# Fitting a helical minibinder to a Streptomyces DUF5753 protein

A tryptophan set in a run of prolines and aromatic residues is the landmark of this site on a DUF5753 domain-containing protein from Streptomyces. Around it, nonpolar helix and strand surfaces are bordered by basic side chains and an acidic loop. Every structure and outcome here comes from computation rather than measurement.

Target sequence: MRLWRLALRYAYPPWFWPYVALEKKATGLRMFNPVVAPGIVQTRSYATAILKEGRPKGLEDLVTARLERQQILQREEPTGLWLVLHERVLRNVVGSEEIMREQLLRLLQIAETSTHRVQIIRDEGRYRGPVGAAPFVLMSFEEGADVVHVDGFPRGYVLAEQDEVADAEDAYDLLRALAMPLEESAELINSVPKECYS

Starting binder, 80 residues: MSREERLERNRRMAERIEKLLEHVSNDEEDKEFLQEMYEYYKKILDSGDGDDGESVSRMFQSLIILVKIFKRADERKRRR

Predicted starting complex, target first:
């Protein structure tokens, strides 16, 4: 039995099953998150702190399932990541300062990997419109059209309609244009732990 | 979109998924998994419970994409 089938059935609600399966087949993930580091790049301690806030049953199993998804970054043809993260992802403490330090070192490692890119949108203290209000992921595949997963409460969904995907692509392009360049983003990721979590 | 239009769209998607699943010939584990997803979503549709017809439609849409991706991976494996 494949490991990801076990994780899907045990750790996730049925409406999330398609996202996890699509993620495993994706060649590229373009991700935006305004609040937290995305699950695919979380350390164990950060993931534990995030999932604990939901007061779940079976916390250790949920953490394990989240970390198992990260295997797509370690295979022979790893999935390429392009992360656009709001600055508050770096500054809002999850769990503890030590947990944040570990997580930001992980993000820096991702930013320094040639198949991955990380950009930060500075917190400028002003409304930027509805784009950037909620996390979403554009998923690319070897062949076929891209799809998008949007997070929401109480549920997230995969959107595959051509207009919906095009809207998400336009939103992601805008977010990327608002973000700091790659080098400046890495410099910020490197500096925040030294200033805030030493 | 009206309730009747959503139900008809969902029925068409269900029929499409069934046809796509007939042609998935990867290892039987992948096919069984996709069938399990389909049967779960179909049960929600057939029960008529709640106002989640939009949710079922979106689950079916993503399942169609997933089945197609698994089918292409399966075809590439067999070419060896």
């Amino acid at each position: 039995m494949r490991l990801w089938r076990l994780a899907l059935r045990y750790a996730y609600p049925p409406w999330f099953w398609p996202y996890v399966a699509l993620e495993k087949k994706a060649t590229g993930l373009r991700m935006f998150n305004p609040v937290v580091a995305p699950g695919i790049v979380q350390t164990r301690s950060y993931a534990t702190a995030i999932l604990k806030e939901g007061r779940p049953k079976g916390l250790e199993d949920l953490v394990t399932a989240r970390l198992e998804r990260q295997q797509i970054l370690q295979r022979e043809e790893p999935t390429g990541l392009w992360l656009v993260l709001h600055e508050r992802v770096l500054r809002n403490v999850v769990g503890s300062e030590e947990i944040m330090r570990e997580q930001l070192l992980r993000l820096l490692q991702i930013a320094e990997t040639s198949t991955h890119r990380v950009q930060i949108i500075r917190d400028e203290g002003r409304y930027r419109g509805p784009v950037g209000a909620a996390p979403f992921v554009l998923m690319s595949f070897e062949e076929g059209a891209d799809v998008v997963h949007v997070d929401g409460f109480p549920r997230g969904y995969v959107l595959a309609e051509q207009d919906e995907v095009a809207d998400a692509e336009d939103a992601y392009d805008l977010l990327r244009a608002l973000a700091m360049p790659l080098e400046e983003s890495a410099e910020l990721i490197n500096s925040v732990p030294k200033e805030c979590y030493s | 979109m009206s309730r009747e239009e959503r139900l008809e769209r969902n029925r068409r998607m269900a029929e499409r998924i069934e046809k796509l699943l007939e042609h998935v010939s990867n290892d039987e584990e992948d096919k069984e998994f996709l069938q399990e997803m389909y049967e779960y979503y179909k049960k929600i549709l057939d029960s008529g419970d709640g106002d989640d017809g939009e949710s079922v439609s979106r689950m079916f849409q993503s399942l169609i994409i997933l089945v197609k991706i698994f089918k292409r991976a399966d075809e590439r494996k067999r070419r060896r």

That tryptophan is the target's W17. The binder's second helix lies along the target's W4, P14 and W17, while its third runs from the target's Y157 past L22 to F141 and E142. All mutations are in the binder, and each variant is made from, and compared with, the best design so far.

## 1. F70D

Predicted binding is essentially unchanged by F70D. In the binder's third helix, F70 rests against the target's K25, and aspartate replaces that contact with a salt bridge. Lysine offers both a hydrocarbon stem and a charged tip, so one interaction may compensate for the other. The starting design stays.

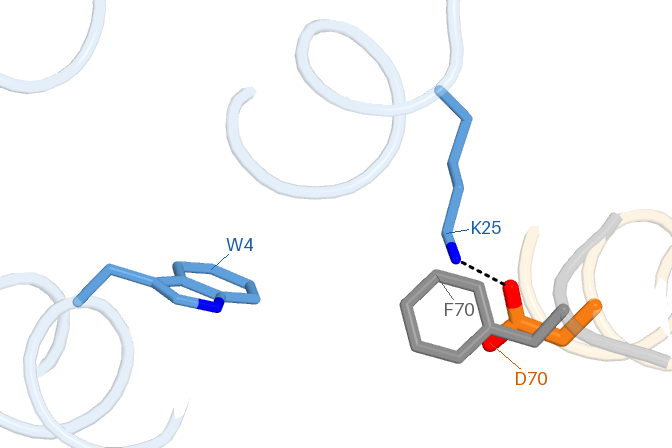
F70D, with the old side chain in gray, the new one in orange and the target's W4 and K25 in blue. In every panel, a dashed line is a polar contact in that particular model; only those that persist from model to model count as bonds in the text.

## 2. R76A

The R76A variant is predicted to bind better. Near the end of the third helix, arginine gives up a salt bridge with the target's E142, and alanine sits against neighboring E143. Elsewhere, the binder's E29 gains a salt bridge with the target's R2, while binder residues I65 and F70 reach the target's V158 and A21, respectively. The smaller side chain may let the binder settle differently. R76A is carried forward.

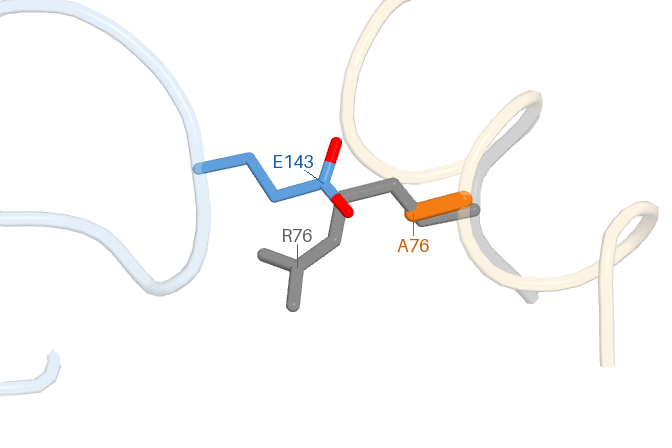
R76A beside the target's E143, with the old binder laid onto the new pose.

## 3. E29Y and F70M

Together, E29Y and F70M leave predicted binding about where it was. In the second helix, E29 forms a salt bridge with the target's R2 and hydrogen bonds with W4 and R5, whereas tyrosine only grazes R5. Methionine at 70 keeps the target's K25 but loses A21. The contacts do not explain why these losses cost so little. Neither mutation is kept.

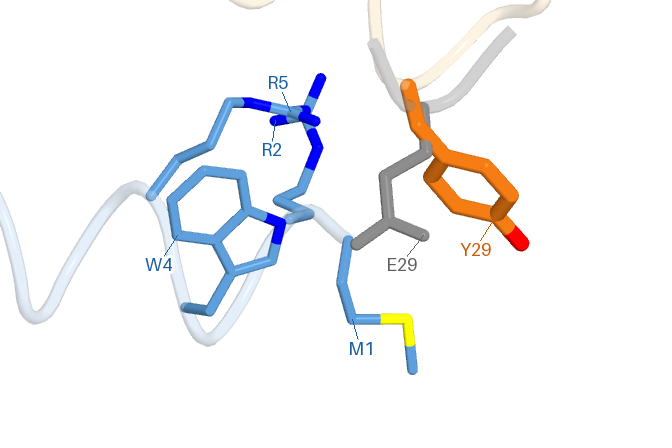
E29Y with the target's M1, R2, W4 and R5.

## 4. Y40L and I69L

Combining Y40L with I69L is predicted to weaken binding. Leucine at 40, in the second helix, still meets the target's P14 and W17. At 69, in the third, leucine keeps the target's F141 but shifts from L22 to K25, and the binder's I65 loses the target's V158. Altered branching may spoil the fit against this nonpolar patch, though neither mutation is isolated. Both are discarded.

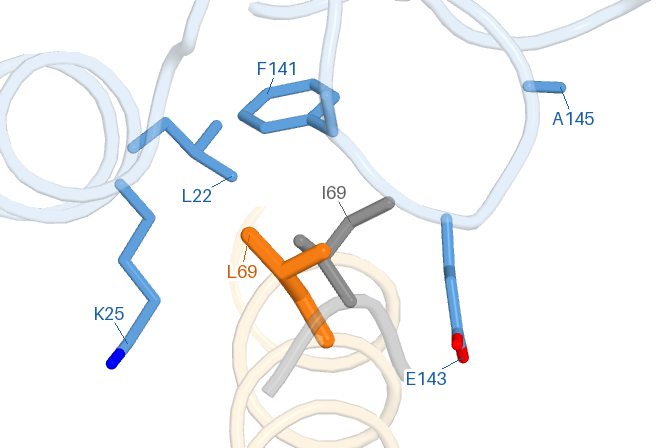
I69L among the target's L22, K25, F141, E143 and A145.

## 5. D30M

D30M is computed to be unfavorable. The aspartate, early in the second helix, forms a salt bridge with the target's K25, while methionine merely brushes W4 and K25. A charge pair is apparently surrendered for very little packing, and D30 stays.

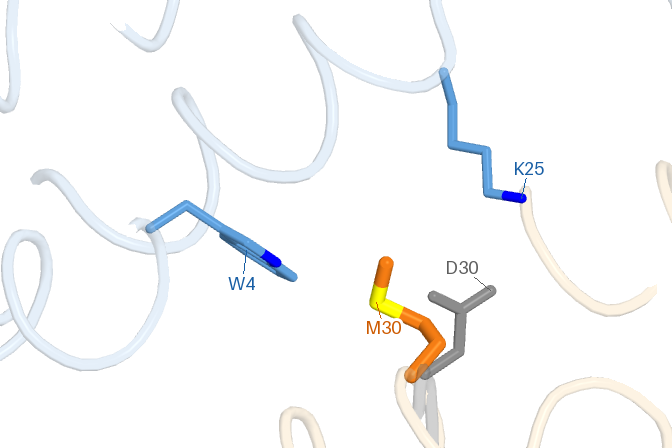
D30M near the target's W4 and K25.

## 6. S25I and Y40V

S25I with Y40V makes no clear difference to predicted binding. Binder position 25 lies in a loop and has no lasting target contact with either side chain. Valine at 40 loses the target's P14 but still touches W17, suggesting that a smaller nonpolar group can serve, at least in this pairing. The best design so far is retained.

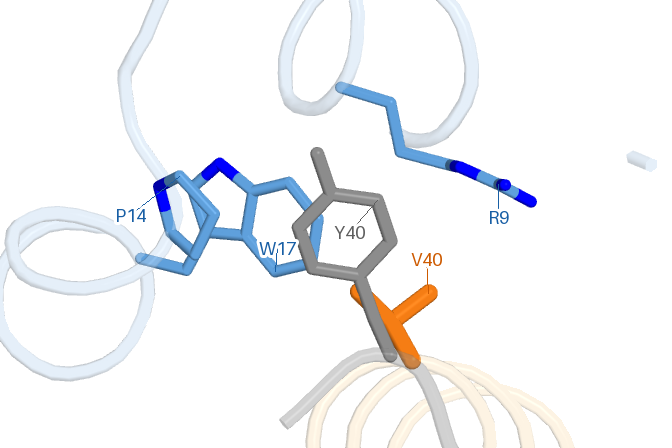
Y40V with the target's R9, P14 and W17.

## 7. D30W

Predicted binding is reduced by D30W. Tryptophan spreads over the target's W4, A21, K24 and K25, but the salt bridge is gone, and the binder's K77 now lies near the like charge of the target's K25. Since both methionine and tryptophan fall short, the likely requirement is a negative charge, which added nonpolar contact does not replace. Aspartate is kept.

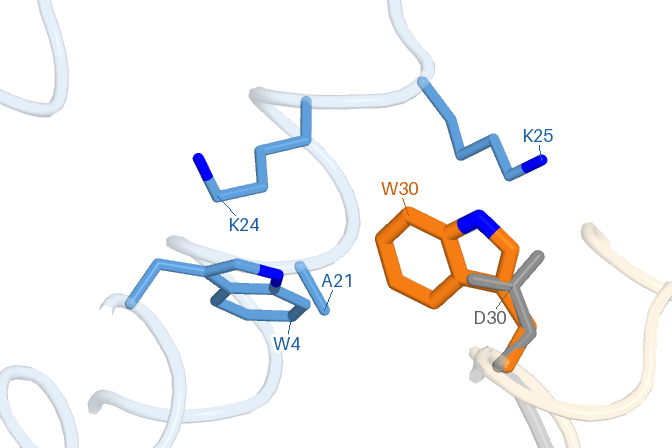
D30W against the target's W4, A21, K24 and K25.

## 8. Y40W and R80E

The variant carrying Y40W and R80E is predicted to bind worse. Tryptophan at 40 contacts the target's W17 but no longer P14. At the binder's C terminus, a salt bridge from R80 to the target's E142 becomes an encounter between two negative charges. Repulsion is a plausible cause, since losing P14 is tolerated in variant 6, but tryptophan's bulk may also matter. The pair is dropped.

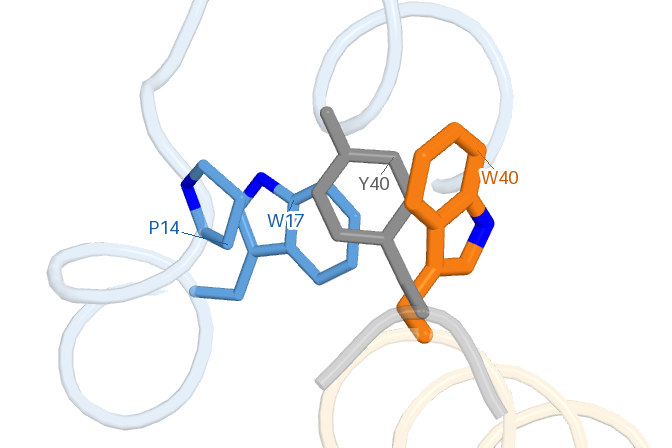
Y40W beside the target's P14 and W17.

## 9. R58W and M59L

R58W and M59L are computed to be roughly neutral together. In the third helix, tryptophan lies against the target's Y157 as arginine does, and leucine keeps the target's W15 while losing P14. Guanidinium and indole groups are both flat, which may let either cover a tyrosine ring. Neither mutation is adopted.

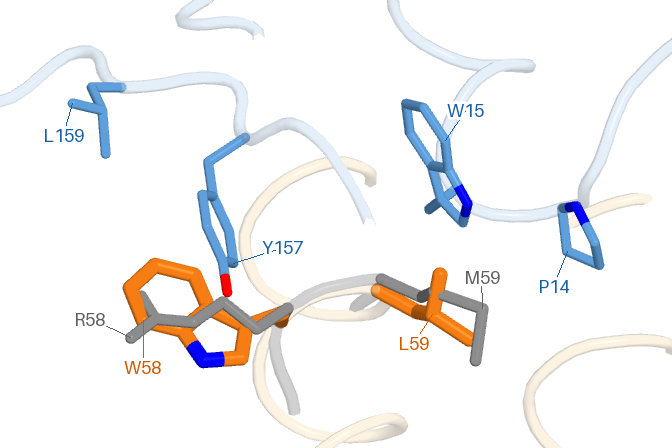
R58W and M59L with the target's P14, W15, Y157 and L159.

## 10. I65V

With I65V, predicted binding stays about the same. Isoleucine, midway along the third helix, contacts the target's V158 and A160, while valine contacts V147 and A160. This nonpolar surface seems to accept either branched side chain. I65 remains.

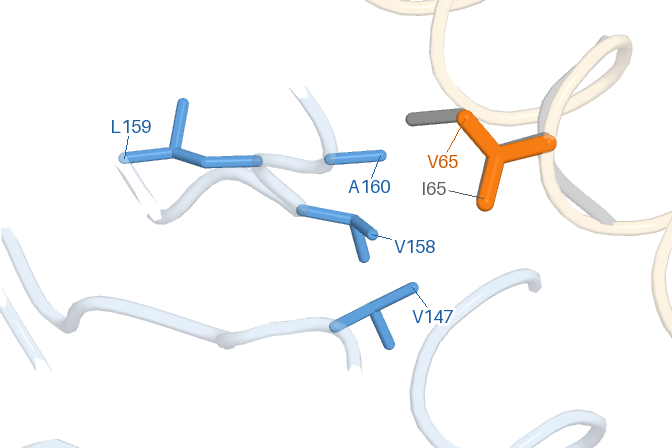
I65V facing the target's V147, V158, L159 and A160.

## 11. V24E and F33L

V24E together with F33L is predicted to strengthen binding. Binder position 24, in a loop, makes no persistent target contact before or after. In the second helix, leucine at 33 keeps the target's W4 and R5 but gives up L8 and A21. The binder's D74 gains a salt bridge with the target's K25, while its E29 and E36 lose theirs with the target's R2 and R9.

A small repositioning that improves charge pairing around K25 could account for the result, but the credit cannot be assigned to either mutation. Both are carried forward.

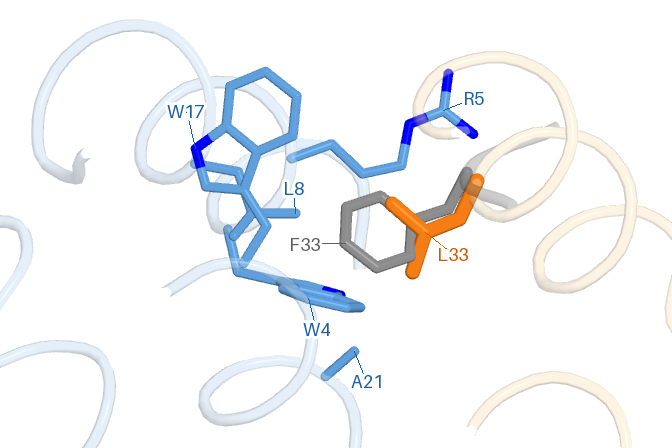
F33L among the target's W4, R5, L8, W17 and A21.

## 12. R58Y and F70Y

Predicted binding is sharply reduced by R58Y with F70Y. Beforehand, the binder's R58 covers the target's Y157, and its F70 meets the target's A21 and K25. The variant cannot be placed reliably on the target, so there are no new contacts to interpret or to separate the two effects. Both mutations are rejected.

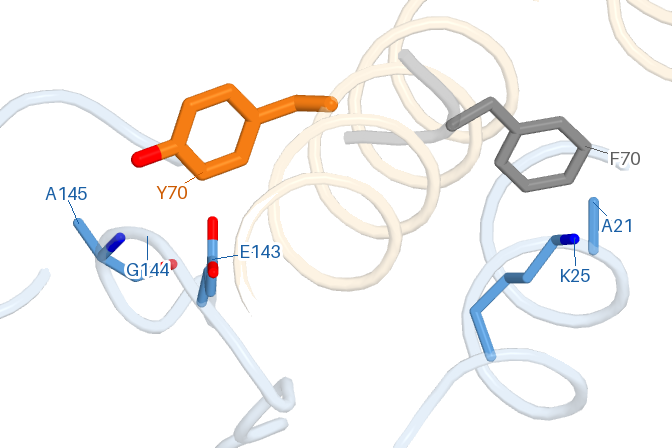
F70Y near the target's A21, K25 and E143, with the variant laid onto the earlier design's pose.

## 13. F70M

F70M alone has little effect on predicted binding. As in variant 3, methionine holds the target's K25 and releases A21, and here the binder's M37 also loses the target's P18. Together with F70D, this suggests that position 70 does not need an aromatic ring. The best design so far keeps F70.

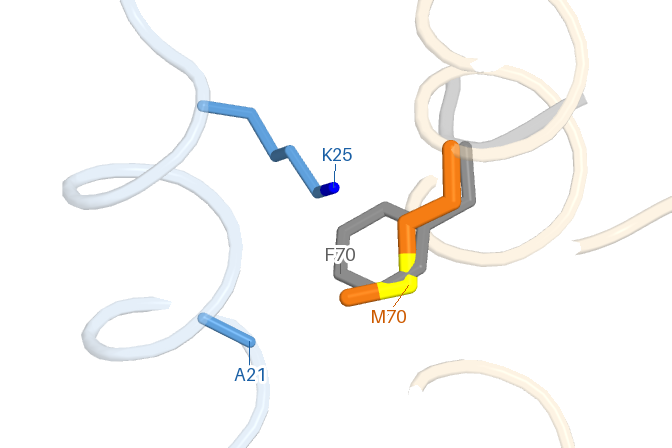
F70M beside the target's A21 and K25.

## 14. R58L

The R58L variant is predicted to bind far worse. Arginine lies against the target's Y157, and with leucine no dependable binding arrangement emerges. Leucine may lack the reach and flat face that arginine and tryptophan share. The sensitivity of this position could also explain variant 12, in which case not every aromatic ring will do. R58 stays.

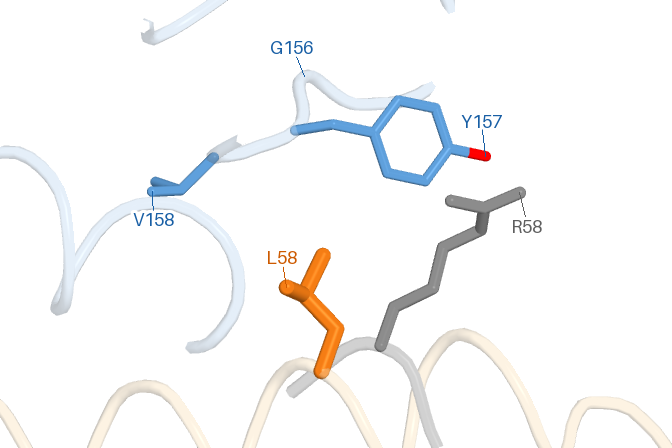
R58L with the target's G156, Y157 and V158.

## 15. I69V and R72T

Predicted binding is improved by I69V with R72T, both in the third helix. Valine preserves the contacts with the target's L22 and F141. Threonine settles against the target's E143, where arginine only skims E143 and G144. The binder's I65 also gains the target's V147 and L159. Smaller side chains may let the helix seat more closely, although their separate contributions are unknown. Both are kept.

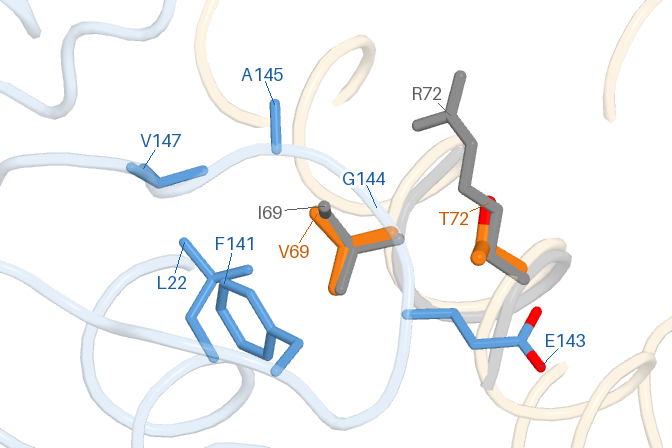
I69V and R72T with the target's L22, F141, E143, G144 and V147.

## The resulting design

The best design overall carries V24E, F33L, I69V, R72T and R76A. It is predicted to bind far better than the start, and its interface is modelled with confidence.

Final sequence: MSREERLERNRRMAERIEKLLEHESNDEEDKELLQEMYEYYKKILDSGDGDDGESVSRMFQSLIILVKVFKTADEAKRRR

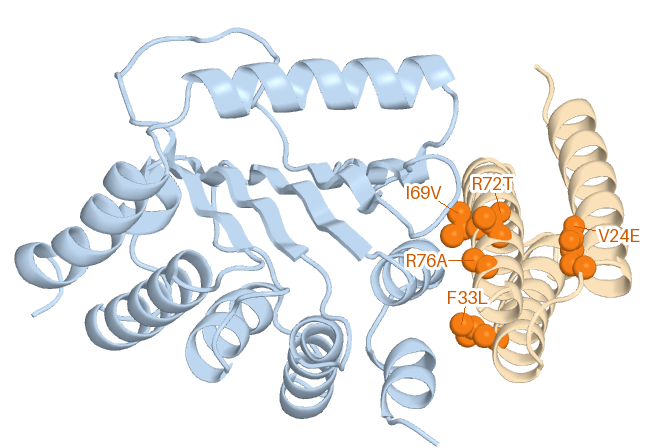
The whole final complex, with the target in pale blue, the binder in pale orange and side chains that differ from the start as orange spheres.

## What this target wants from a binder

The predictions favor a nonpolar center with complementary charges around it. In the final model, the binder's M37, Y40, Y41 and M59 cover the target's P14, W15 and W17 patch. The binder's I65, L66 and V69 continue across the target's L22, F141, V147 and V158. Several of these binder positions are never varied, so their roles rest on modelled contacts alone.

The clearest preferences are for aspartate at binder position 30, opposite the target's K25, and arginine at 58, against the target's Y157. Tryptophan at 58 is tolerated alongside M59L. Toward the target's acidic loop, the predictions favor compact side chains: alanine at 76, and valine at 69 paired with threonine at 72. Leucine at 33 is favored in combination with glutamate at 24. Position 65 accepts isoleucine or valine, and 70 accepts phenylalanine, methionine or aspartate.

The predictions argue against trading the charge at 30 for nonpolar bulk and against leucine at 58. They also disfavor three pairs: R58Y with F70Y, Y40L with I69L, and Y40W with R80E, which places an acid beside the target's E142.